# Nanobody variants against a putative pterin-4-alpha-carbinolamine dehydratase

The target is a putative pterin-4-alpha-carbinolamine dehydratase from Microbacteriaceae.

Target sequence: MTSTLDSGATSDALEGTAFTHEGDALVAHFDTKDFAGAMRLLNAVADSAESLNHHPDVELGYGRLDLRLTSHEAGGVTDLDLELARHVQAAARELGYA

Starting nanobody, numbered sequentially: QVQLQESGGGLVQPGGSLRLSCAASGSIDSIDIIGWYRQVPGKERELVATIVSTGFTVFADSARGRFTISRGNAKNTVYLQMNNLKPEDTAVYYCWSFTIGPTDTETWGQGTQVTVSS

Predicted complex (target, then binder):
């Protein structure tokens, strides 16, 4: 059984990250300055998603990457979404975008 | 060096399907991201779909649910299956690849025309 978390339950875990809890999802915007940066971050996000077998919704733009993390089966944010957010945030920091 | 060659474009009626193929040659093991962009004359190229080396895929909103992207077993061919085609899908479709390295490398194919018309 997987329980969803409200924004009060996620606020401490998201402090200092690019993620905010909006409704039934964690959302983040990463400005990568150029196309190459967006590609590098996309590749890192893909690695994280595969390692957790949990995949975000992704919007790729020129010099940006937007993410939406939610657990569709649960209908909202779960601990797995928080774990993915931590991996993505760490990758963004390593690449210099967070 | 990576070289990309598209095929499979053509004329199709609304609601029809096409399968685009992209043959990659050269340093294909170095490709980190490969996929498809499209361009309507007078507009900027826009993403259609990409697949990263781990199998993760990204689709533009206009393609989500109608298009699928896959790689062949040897990873030298990428396919874009386009279903339920609409007139607004009319464009030149470009295969595109990206290699992360000391100097990032971007490669574009020559393009293949897709026309969706009655």
């Amino acid at each position: 059984m997987t329980s969803t978390l409200d924004s009060g339950a996620t606020s401490d875990a998201l402090e200092g990250t690019a993620f905010t809890h909006e409704g039934d999802a964690l959302v983040a915007h990463f400005d990568t300055k150029d196309f190459a940066g967006a590609m590098r971050l996309l590749n890192a996000v893909a690695d994280s998603a595969e390692s957790l077998n949990h995949h975000p919704d992704v919007e790729l733009g020129y010099g940006r990457l937007d993410l939406r993390l939610t657990s569709h089966e649960a209908g909202g944010v779960t601990d797995l979404d928080l774990e993915l957010a931590r991996h993505v945030q760490a990758a963004a920091r390593e690449l210099g975008y967070a | 060096q990576v070289q990309l060659q598209e095929s499979g474009g053509g004329l199709v009626q609304p609601g029809g399907s096409l399968r685009l193929s992209c043959a990659a040659s050269g340093s294909i093991d170095s490709i980190d991201i490969i996929g498809w962009y499209r361009q309507v004359p007078g507009k900027e190229r826009e993403l259609v779909a990409t697949i990263v080396s781990t199998g993760f895929t990204v689709f533009a909103d206009s393609a989500r649910g109608r298009f699928t992207i896959s790689r062949g077993n040897a990873k030298n061919t990428v396919y874009l299956q386009m279903n339920n085609l609409k007139p607004e899908d009319t464009a030149v479709y470009y295969c595109w690849s990206f290699t992360i390295g000391p100097t990032d490398t971007e490669t574009w194919g020559q393009g293949t025309q897709v026309t969706v018309s009655s």

Every structure and binding outcome here is computed, and nothing has been measured.

## CDR3 and the target's Phe35 to Arg40

The first variant has tyrosine in place of the nanobody's Asp104 and phenylalanine in place of Glu106. Asp104 touches target Ala36 and forms a salt bridge with Arg40, while Glu106 lies against target Phe35. With both mutations in place, predicted binding is weaker than for the starting design, which remains the parent. No reliable pose emerges. The missing salt bridge may matter, but the two mutations cannot be separated.

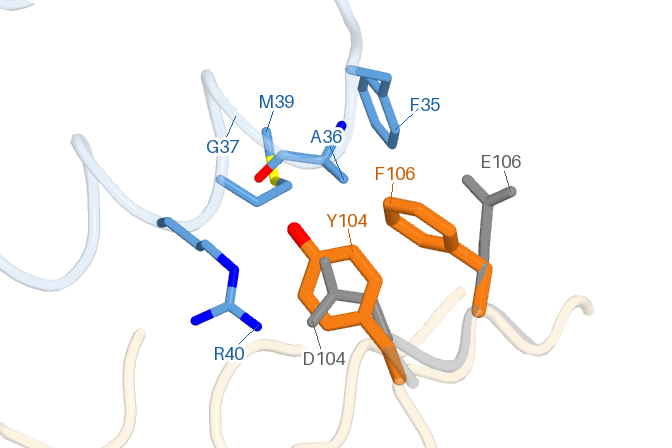
Tyr104 and Phe106 overlaid on the parent's pose near target Phe35, Ala36 and Arg40, with old side chains gray, new ones orange and target residues blue. The close-ups each come from a single predicted structure, whose polar contacts are dashed; only those that persist from model to model count as bonds in the text.

Next is valine in place of Phe98, whose ring contacts target Ala36 and Met39. The variant's predicted affinity decreases. Its placement is uncertain, but valine is probably too short to cover that nonpolar patch.

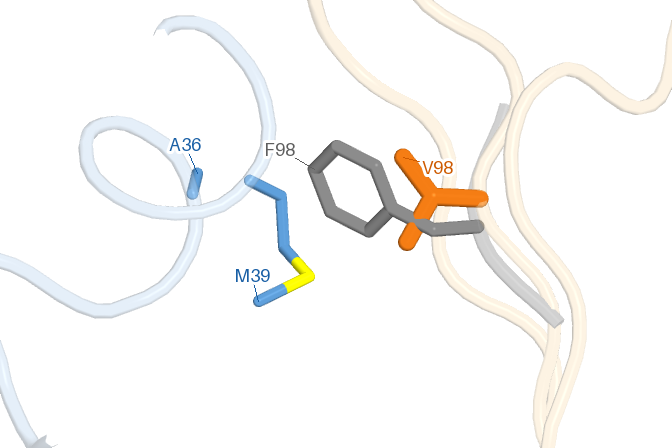
Valine in place of Phe98, with target Ala36 and Met39.

Aspartate in place of Thr103, which has no stable contact, comes with leucine in place of Glu106, the neighbor of target Phe35. The prediction is greatly improved, and this variant becomes the parent. Asp103 makes no lasting contact either, while Leu106 rests on Phe35. In the framework, Arg45 gains target Tyr62, and Leu47 gains Phe35 and Gly61. Leucine plausibly suits an aromatic neighbor better than glutamate does, though neither mutation is tested alone.

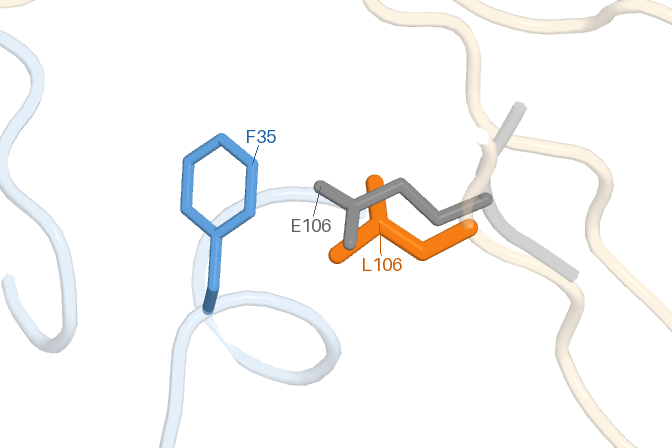
Leucine in place of Glu106, beside target Phe35.

## The CDRs along the target's helix and strand

Alanine goes in place of the nanobody's Val58, which touches the target's Leu42 and Val58. Modelled binding deteriorates sharply. Alanine reaches only the target's Val58, so removing two methyl groups likely leaves a gap beside Leu42.

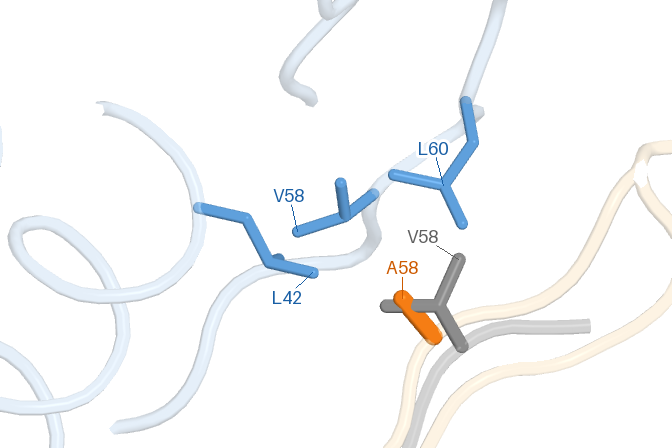
Alanine in place of nanobody Val58, with target Leu42, Val58 and Leu60.

Another variant puts isoleucine in place of Asp104, the salt-bridge partner of target Arg40. With isoleucine there, expected binding is far weaker than for the parent. The complex has no dependable pose, and the lost charge pair is the likely cause.

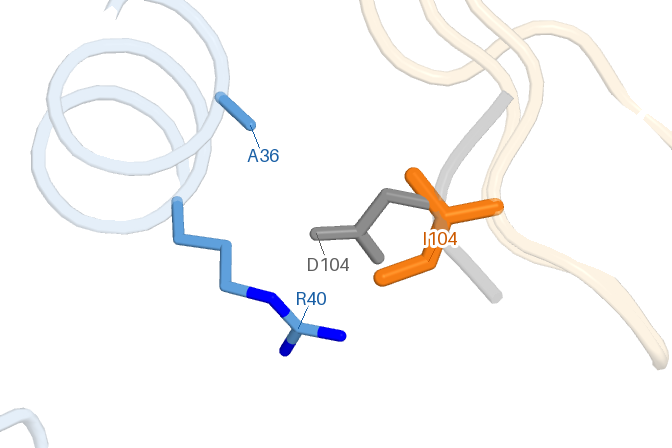
Isoleucine in place of Asp104, overlaid on the parent's pose by target Ala36 and Arg40.

Leucine in place of Gly101 changes a residue that makes a backbone hydrogen bond to target Arg40. Predicted affinity is maintained, and the parent stays. Leu101 holds no consistent contact, which suggests that this hydrogen bond is dispensable.

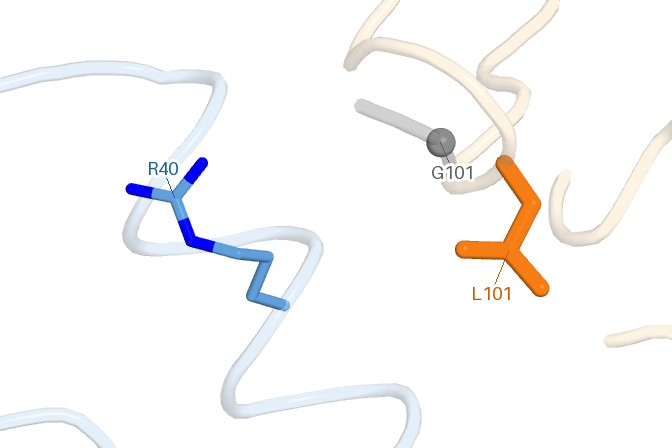
Leucine in place of Gly101, near target Arg40.

In CDR1, phenylalanine goes in place of Ile33, which sits against target Met39. The computed result is greatly weakened binding. The ring touches Met39, Leu42 and Asn43, and nanobody Thr54 gains target Glu50. However, nanobody Thr50 loses target Leu60, and Val52 loses Leu42. The added bulk probably pushes CDR2 out of position.

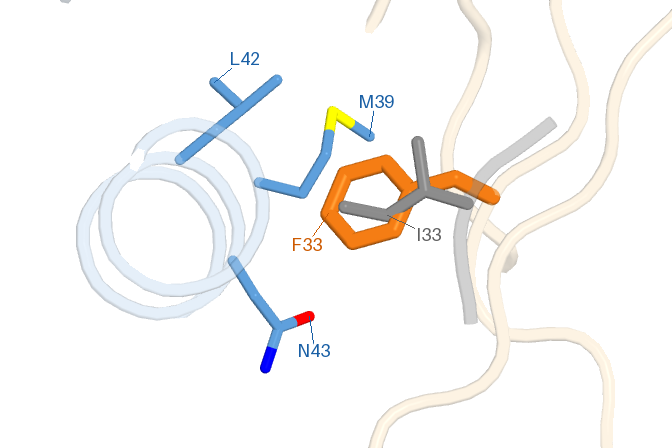
Phenylalanine in place of Ile33, with target Met39, Leu42 and Asn43.

Phenylalanine in place of Asp104 again changes the residue paired with target Arg40. Predicted binding deteriorates severely. The ring lies on target Ala36, but that small contact apparently cannot replace a salt bridge, in line with the isoleucine result.

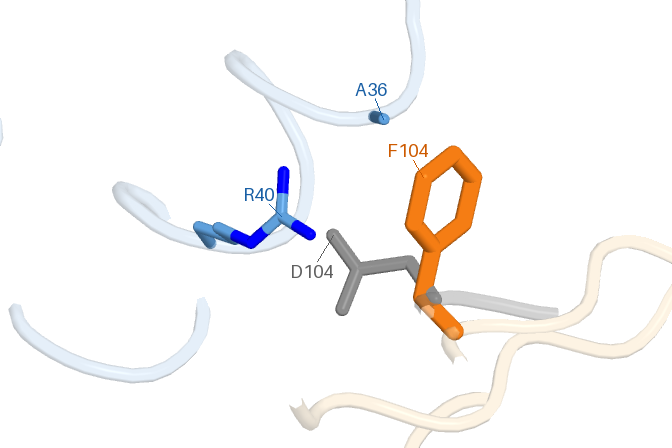
Phenylalanine in place of Asp104, with target Ala36 and Arg40.

## CDR2 and the surface around target Ala46

Leucine goes in place of Phe59, which only grazes the target's Val58. With this mutation, modelled binding is about the same as for the parent, which is kept. Leu59 has no persistent contact, so the position seems peripheral.

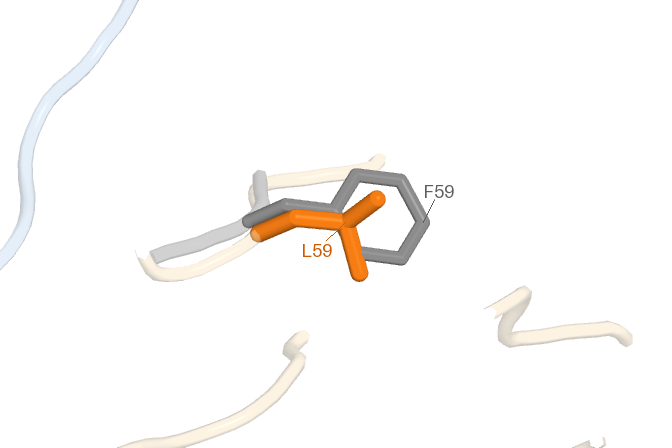
Leucine in place of Phe59, with no target residue close enough to draw.

Tyrosine in place of Phe56 adds a hydroxyl to a ring that contacts target Leu42, Ala46, His55, Pro56 and Val58. The variant's predicted affinity drops steeply. Tyrosine keeps Ala46, His55 and Val58 and hydrogen bonds to the Pro56 backbone, but no longer packs against Leu42 or Pro56. The new bond probably does not repay the cost of fitting a polar group into this largely nonpolar site.

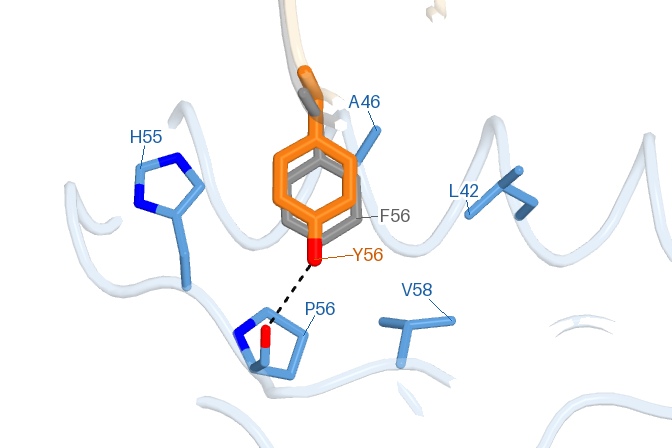
Tyrosine in place of Phe56, with target Leu42, Ala46, His55, Pro56 and Val58.

Then comes arginine in place of Thr54, which just brushes target Ala46 and Asp47. The prediction is weakened relative to the parent. Arginine lies against target Glu50 without forming a salt bridge, and the nanobody's Val58 loses target Leu42. The long side chain may shift the loop.

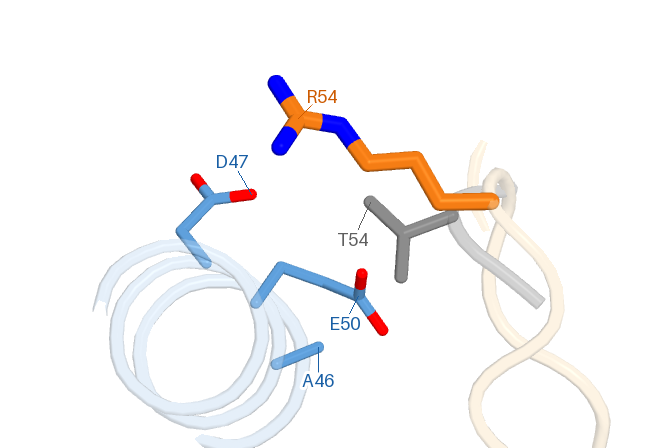
Arginine in place of Thr54, with target Ala46, Asp47 and Glu50.

One variant has tyrosine in place of both Val52, which contacts target Leu42 and Ala46, and Gly101, whose backbone bonds to Arg40. Expected binding deteriorates greatly, and no trustworthy pose results. Since position 101 tolerates leucine, crowding at 52 is a reasonable suspect, but either tyrosine could be responsible.

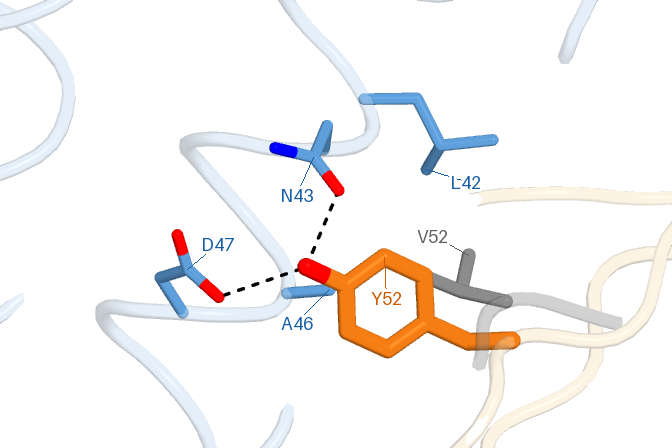
Tyrosine in place of Val52, with target Leu42, Asn43, Ala46 and Asp47.

## Around target Asn43 and the Phe56 site

Asparagine goes in place of Asp32, which lightly touches target Asn43. With asparagine there, predicted binding is stronger, and this variant becomes the parent. Asn32 touches Asn43 just as lightly, but Ile33 gains target Leu42 and Asp104 now also packs against Arg40. Removing a negative charge near an acidic target may help the loops settle, though the residue's own contacts don't explain the gain.

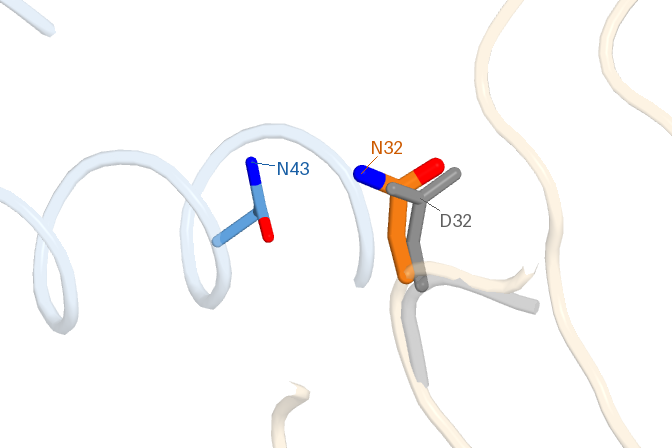
Asparagine in place of Asp32, near target Asn43.

Methionine in place of Phe56 changes the ring seated among target Leu42, Ala46, His55, Pro56 and Val58. Computed affinity is maintained, and the parent keeps phenylalanine. Methionine retains only Ala46 and His55, while nanobody Thr54 gains Ala46. Beside the tyrosine result, this suggests that nonpolar character matters more here than a ring or any single contact.

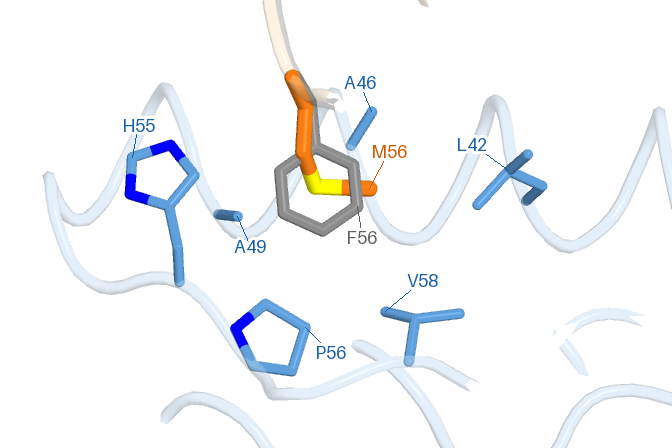
Methionine in place of Phe56, with target Leu42, Ala46, His55, Pro56 and Val58.

Glutamine in place of Val52, which rests on target Leu42 and Ala46, is paired with glutamate in place of Asp104, the partner of Arg40. The prediction is much weakened, and the pose is unresolved. Glutamine brings polarity to a hydrophobic contact, and glutamate keeps the charge but lengthens its reach. Either could be the cause.

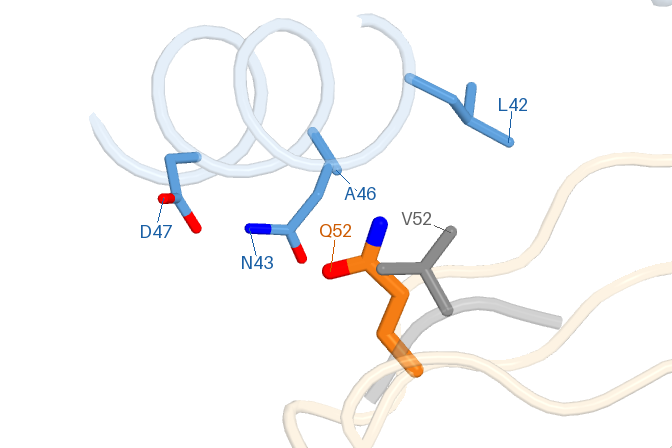
Glutamine in place of Val52, with target Leu42, Asn43, Ala46 and Asp47.

Glutamate in place of Phe56 puts a charge where the ring meets target Leu42, Ala46, His55, Pro56 and Val58. Modelled binding deteriorates sharply. Only the Ala46 contact survives, consistent with a site that accepts methionine but disfavors polar groups.

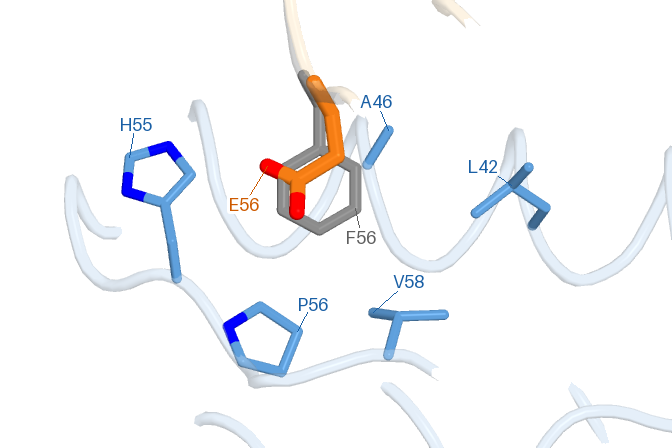
Glutamate in place of Phe56, with target Leu42, Ala46, His55, Pro56 and Val58.

Tyrosine goes in place of Ile100, which lies against target Arg40 and Asn43. With this mutation, predicted binding is far weaker than for the parent. Tyrosine keeps Arg40 but loses Asn43, so the flat ring probably fits this stretch of helix less well than a compact, branched side chain.

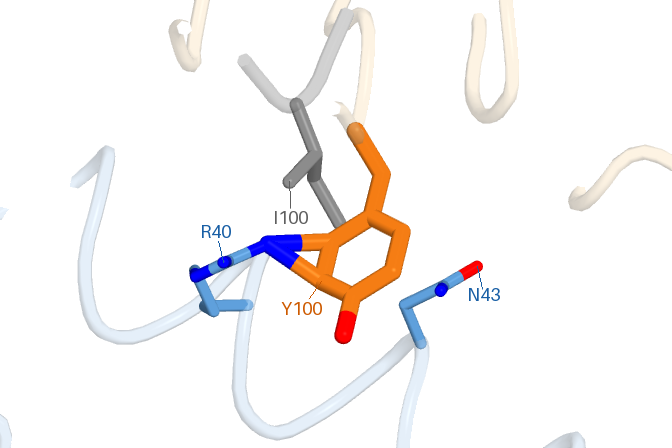
Tyrosine in place of Ile100, with target Arg40 and Asn43.

## What the target wants from a binder

The best design overall carries Asn32, Asp103 and Leu106. It is predicted to bind far better than the starting nanobody, and its interface is modelled with confidence.

Final sequence: QVQLQESGGGLVQPGGSLRLSCAASGSIDSINIIGWYRQVPGKERELVATIVSTGFTVFADSARGRFTISRGNAKNTVYLQMNNLKPEDTAVYYCWSFTIGPDDTLTWGQGTQVTVSS

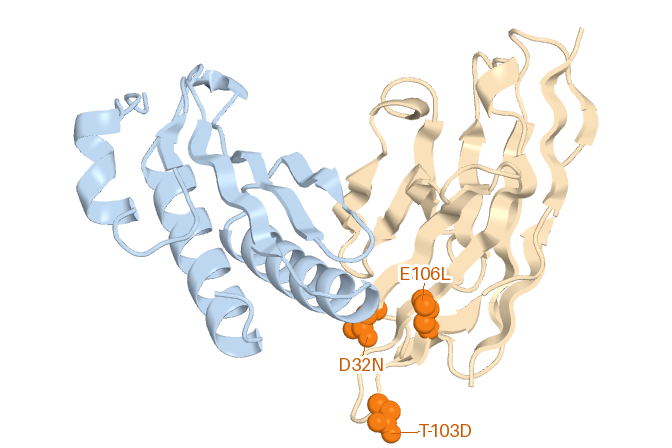
The final complex, with the target pale blue, the nanobody pale orange and the side chains that differ from the start as orange spheres.

The predictions favor closely fitted nonpolar side chains over the target's helix and neighboring strand. On the nanobody, that means Ile33 against target Met39 and Leu42, Val58 against Leu42, Phe98 over Ala36 and Met39, and Ile100 beside Arg40 and Asn43. Position 56 takes phenylalanine or methionine. Val52 and Leu106 belong to the same pattern, although their evidence comes only from double mutations. Leu47 and Trp96 also cover target Phe35 but are never varied.

Among polar residues, the predictions favor Asp104 opposite target Arg40 and neutral asparagine over aspartate at 32. Positions 59 and 101 tolerate leucine without benefit.

They argue against shrinking the nanobody's Val58 or Phe98, putting aromatic rings at 33 or 100, adding arginine at 54, placing a hydroxyl or negative charge at 56, and trading the Asp104 salt bridge for a hydrophobic side chain.